User: The target is an SCP2 sterol-binding domain-containing protein from Deinococcus, and the binder is a 63-residue minibinder.

Target sequence: MTTPDSPAARLEARLFRVLTSAHSSPDADALVGRRAAITFQITDPDVTVRVSGRDGTQAVVTTGEAAREEDSDLTFGLSARVAHELWVGNLNPAAAVLSGQMTMRGPLTLALALAPGMRAMQAAYRAAVEEDGAAGRVSTPGA

Starting design: HSSSLSSEEQEEIREAIAALEALAERAREMLENGEAPNEEQAREFLRQLEETIDEFEEMLAAQ

Where does the binder sit?

Reply: Its two helices lie against a largely nonpolar stretch of the target, from about A94 to L112. Residues numbered above 63 are the target's here, and all others are the binder's. The structures are computed, and each verdict on binding is a prediction drawn from a modeled interface, not a measurement.

User: With the start as the working design, what do I17→V and Q41→A do?

Reply: I17 has no lasting target contact. Q41, in helix 2, hydrogen-bonds to the backbone of V97, M102 and M104 and rests against V97 and T103. Predicted affinity falls sharply. Neither new residue engages the target, and losing the glutamine's bonds is the likelier cause.

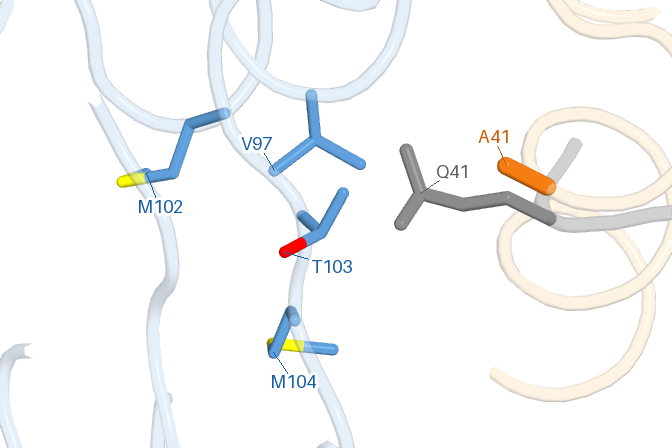
Q41→A beside V97, M102, T103 and M104, with the old side chain gray, the new one orange and target residues blue. Dashes in these pictures mark polar contacts in a single prediction; the text counts only contacts that most of the models share.

User: What about M30→I with Q48→I?

Reply: M30, in helix 1, touches L98. Q48, in helix 2, bonds to the G106 and L108 backbone and lies against P107 and L108. The result is a large predicted loss, with no reliable pose. Isoleucine's side chain cannot hydrogen-bond, though either mutation could be responsible.

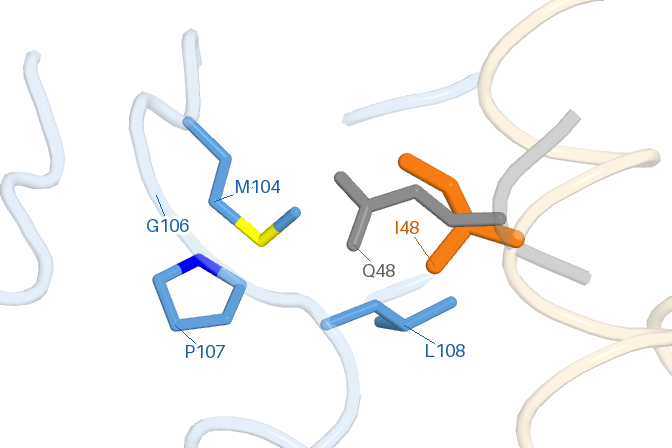
Q48→I near G106, P107 and L108.

User: And L20→Y, R26→Y and L49→F?

Reply: The original residues touch L112, L98 and L108, respectively. Predicted affinity stays about level, so the working design stands. The binder shifts: Y26 meets A95 and L98, F49 meets A94, and Y20 loses contact. L23, A27 and F45 gain packing, while M30 leaves L98 and Q41 leaves V97. These changes may cancel.

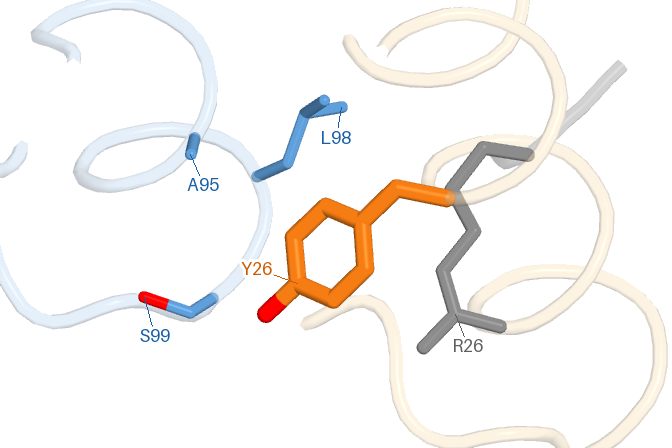
R26→Y near A95, L98 and S99.

User: How do L23→M, F45→L and L49→K fare?

Reply: L23 touches A94, L49 touches L108, and F45 sits against A94, V97, L98 and M104. The variant ranks far worse, and its placement is uncertain. A smaller residue at 45 and a charge at 49 could both suit this nonpolar surface poorly.

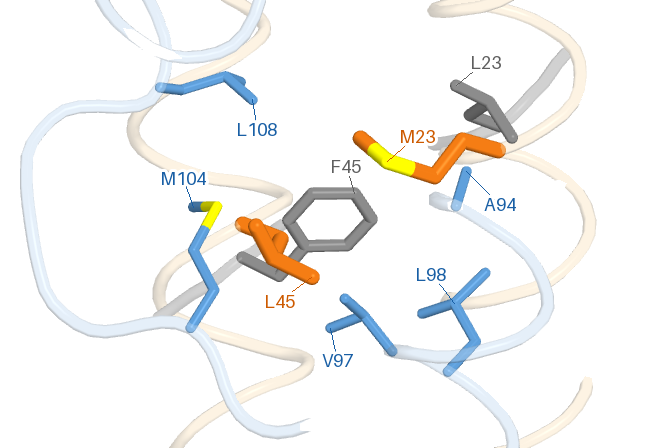
F45→L and L23→M near A94, V97, L98 and M104.

User: Suppose we take L23→F, R26→A and Q41→K.

Reply: These replace contacts with A94, L98 and the V97–M104 backbone. They are predicted to destabilize the complex greatly, and no dependable pose emerges. Lysine cannot reproduce an amide's bonding pattern, but its share of the loss is unknown.

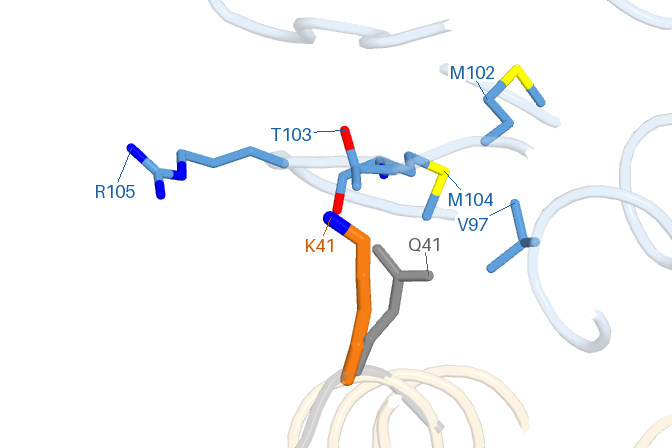
Q41→K near V97, M102 and M104, with the variant laid onto the earlier pose.

User: What of L23→M, P37→Y and F45→L?

Reply: P37, in the loop between the helices, touches S99, while L23 and F45 share A94. This variant badly underperforms in silico, without a trustworthy pose. Both large losses with L45 also include M23, so their effects cannot be separated.

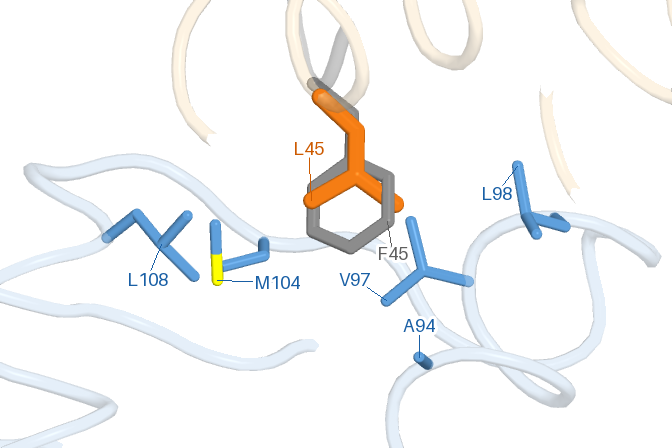
F45→L near A94, V97, L98 and M104.

User: And L23→N, P37→T and F45→V?

Reply: The same contacts are involved, including F45's with V97, L98 and M104. Predicted affinity falls steeply, and the pose is unresolved. Valine probably covers too little of the ring's patch, and asparagine brings polarity beside A94.

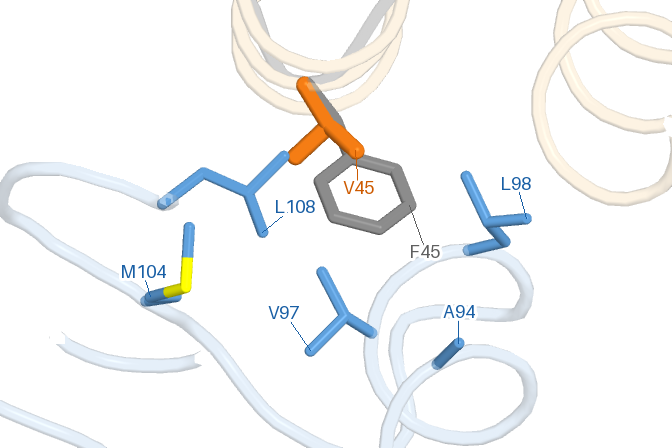
F45→V near A94, V97, L98 and M104.

User: What happens with A27→L, M30→F and Q41→E?

Reply: A27 grazes L98, M30 rests on it, and Q41 makes its backbone bonds. The variant ranks much worse, with no credible pose. The larger residues may crowd L98, and charged glutamate lacks the amide's hydrogen-bond donor.

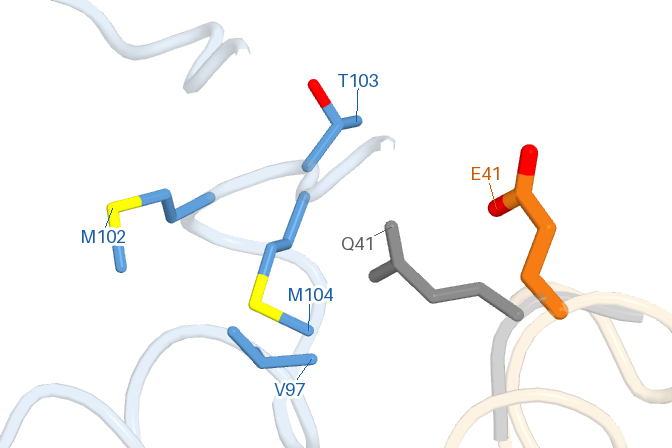
Q41→E near V97, M102 and M104, with the variant laid onto the earlier pose.

User: How about Q41→G and L49→M?

Reply: Q41 bonds to the target backbone, and L49 touches L108. There is a clear predicted loss. G41 makes no lasting contact, M49 keeps L108, and F45 and F56 newly reach L108 and L112, respectively. The added packing apparently cannot replace the glutamine.

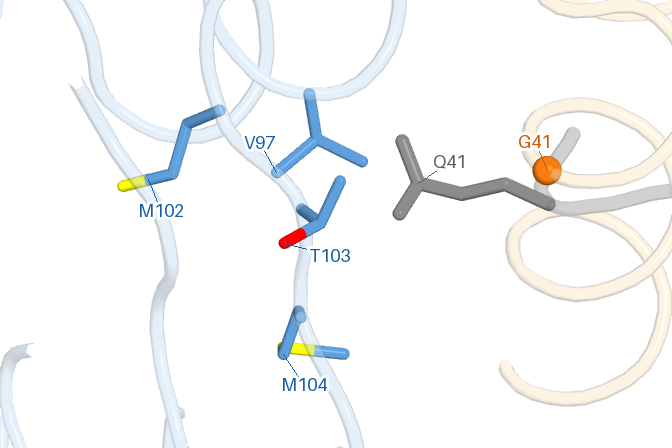
Q41→G near V97, M102, T103 and M104.

User: And L20→V with R26→K?

Reply: In helix 1, L20 rests against L112 and R26 against L98. Predicted affinity falls a long way. V20 loses contact and K26 only brushes L98, suggesting that the shorter side chains lack the reach, even with the positive charge retained.

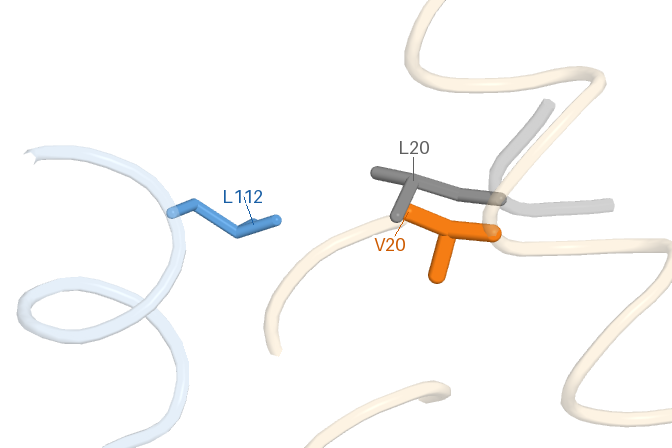
L20→V near L112.

User: What do L23→F and Q48→E give?

Reply: L23 touches A94, and Q48 bonds to the G106 and L108 backbone. The pair is predicted to destabilize the complex severely, leaving the pose uncertain. Glutamate keeps glutamine's shape but swaps a donor for a charge, which may explain it; F23's part is not isolated.

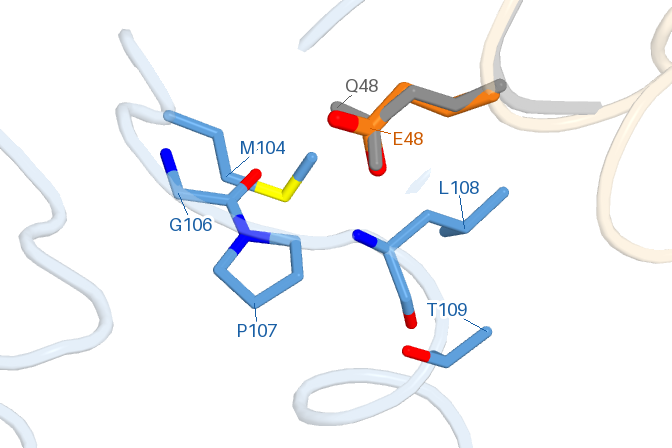
Q48→E near G106, P107 and L108, with the variant laid onto the earlier pose.

User: Consider R26→Q, A27→V and M30→A.

Reply: All three originals adjoin L98, A27 only lightly. A heavy predicted loss follows, with no reliable placement. Shortening 26 and 30 may uncover L98, while branched valine may fit poorly between them.

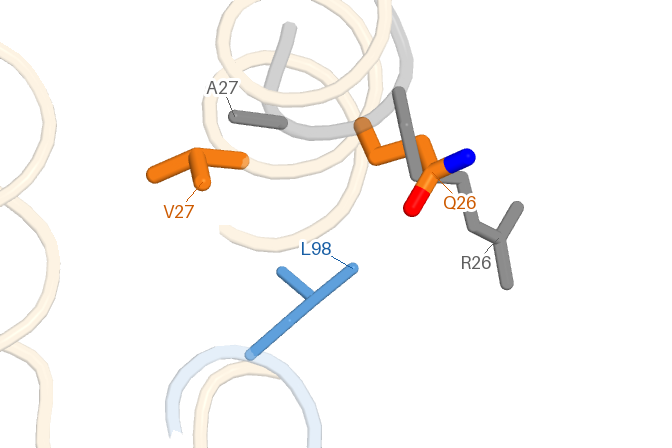
A27→V and R26→Q near L98.

User: What about A42→T, L49→M and F56→Y?

Reply: Of these helix 2 residues, only L49 has a steady contact, with L108. Predicted affinity rises, and this becomes the working design. M49 keeps L108, T42 brushes L98, and Y56 brushes L112. A subtly closer fit is plausible, but no single mutation can take the credit.

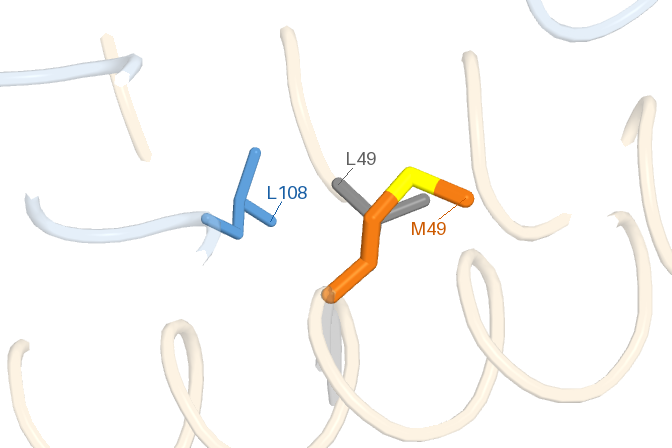
L49→M beside L108.

User: From there, how do Q41→A, M49→L and Y56→L fare?

Reply: Q41 still bonds to the backbone, M49 touches L108, and Y56 grazes L112. The variant ranks far worse. L49 keeps L108, but A41 and L56 lose contact, and F45 leaves A94. Every variant replacing Q41 has ranked worse, which points to its amide, though it never changes alone.

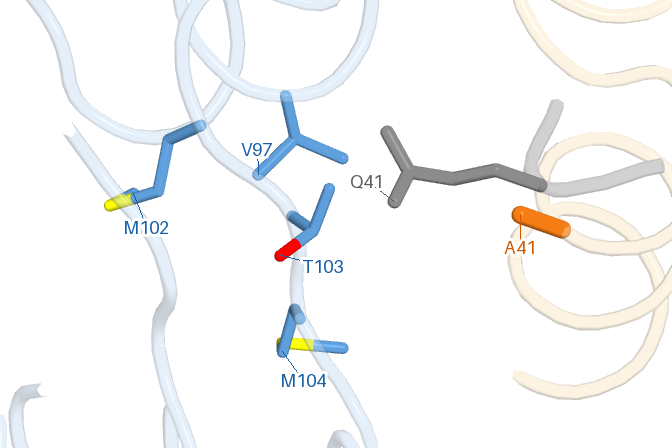
Q41→A near V97, M102, T103 and M104.

User: And A16→T with L23→F?

Reply: In helix 1, A16 has no lasting contact and L23 touches only A94. The pair outperforms the working design in silico and is carried forward. T16 reaches L112, F23 spreads across N92, A94, A95 and L98, and P37 adds G100. Broader packing probably helps. The earlier F23 losses may reflect the accompanying mutations, which removed Q41 or Q48, although the background also differs.

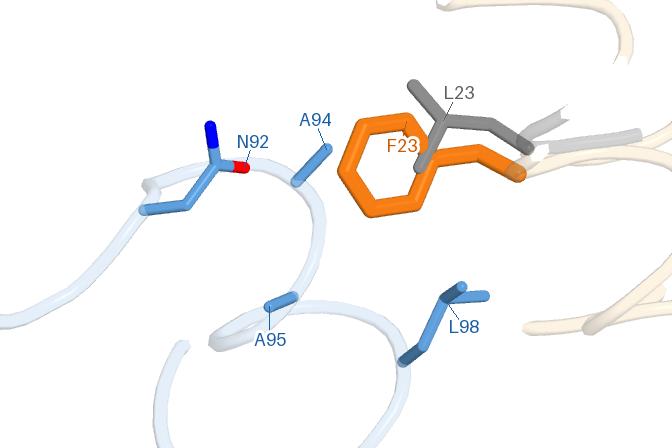
L23→F beside N92, A94, A95 and L98.

User: What do Q48→N and E55→S do?

Reply: Q48 bonds to G106 and L108 and lies against P107 and L108, while E55 grazes T109. Predicted affinity falls, so neither is kept. N48 retains the backbone bonds but loses P107, and S55 leaves T109. Glutamine's extra length may therefore matter alongside its amide.

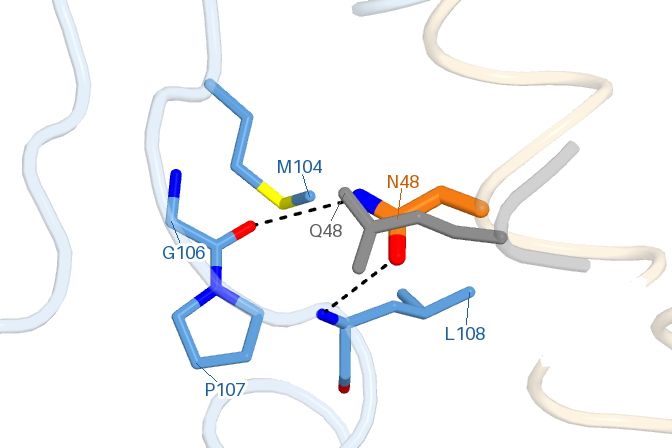
Q48→N near G106, P107 and L108.

User: And S4→P with D54→P?

Reply: Neither S4, in the opening loop, nor D54, in helix 2, has a steady target contact. The variant ranks about the same and is not adopted. Neither proline engages the target. Proline often disrupts helices, but no clear cost appears in this prediction.

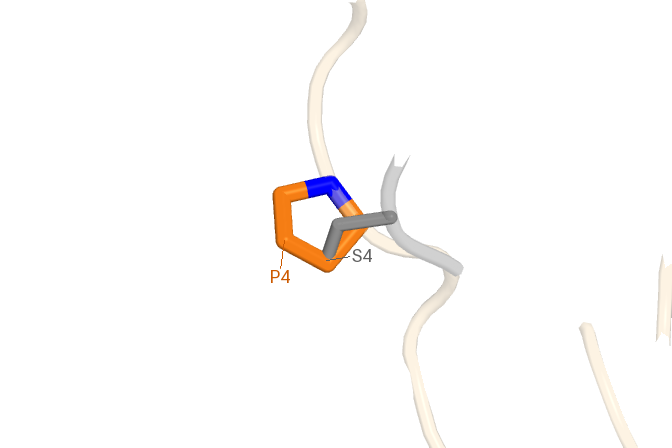
S4→P, with the old binder laid onto the new pose and no target residue close enough to draw.

User: Which design is best overall?

Reply: The one carrying A16→T, L23→F, A42→T, L49→M and F56→Y. It ranks better than the start, and its interface is modeled with confidence.

Final design: HSSSLSSEEQEEIRETIAALEAFAERAREMLENGEAPNEEQTREFLRQMEETIDEYEEMLAAQ

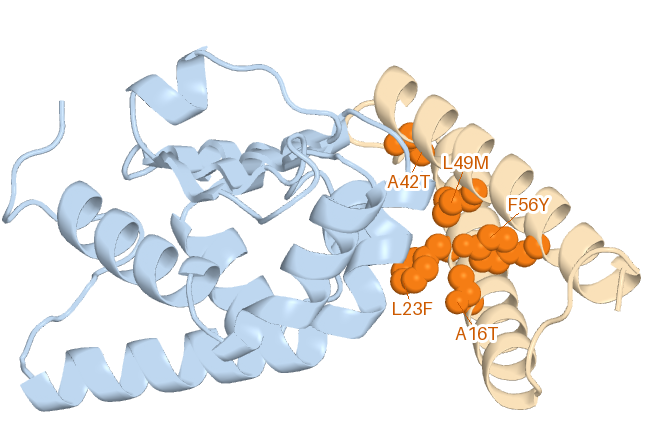
The final complex, with the target pale blue, the binder pale orange and side chains that differ from the start as orange spheres.

User: What does this target want from a binder?

Reply: The predictions favor nonpolar packing anchored by glutamines that bond to the target's backbone. In the final model, Q41 bonds to M102 and rests against V97 and T103, while Q48 bonds to G106 and L108 and covers P107.

Between them, phenylalanine at 45 covers A94, V97, L98 and M104, and another at 23 spans N92, A94, A95 and L98. Long side chains at 26 and 30 flank L98. P37 meets S99 and G100, M49 meets L108, and T16 meets L112.

The predictions argue against shortening or charging either glutamine, shrinking F45, putting a charge at 49, or trimming and crowding the residues around L98. Because every variant combines mutations, these preferences remain inferences.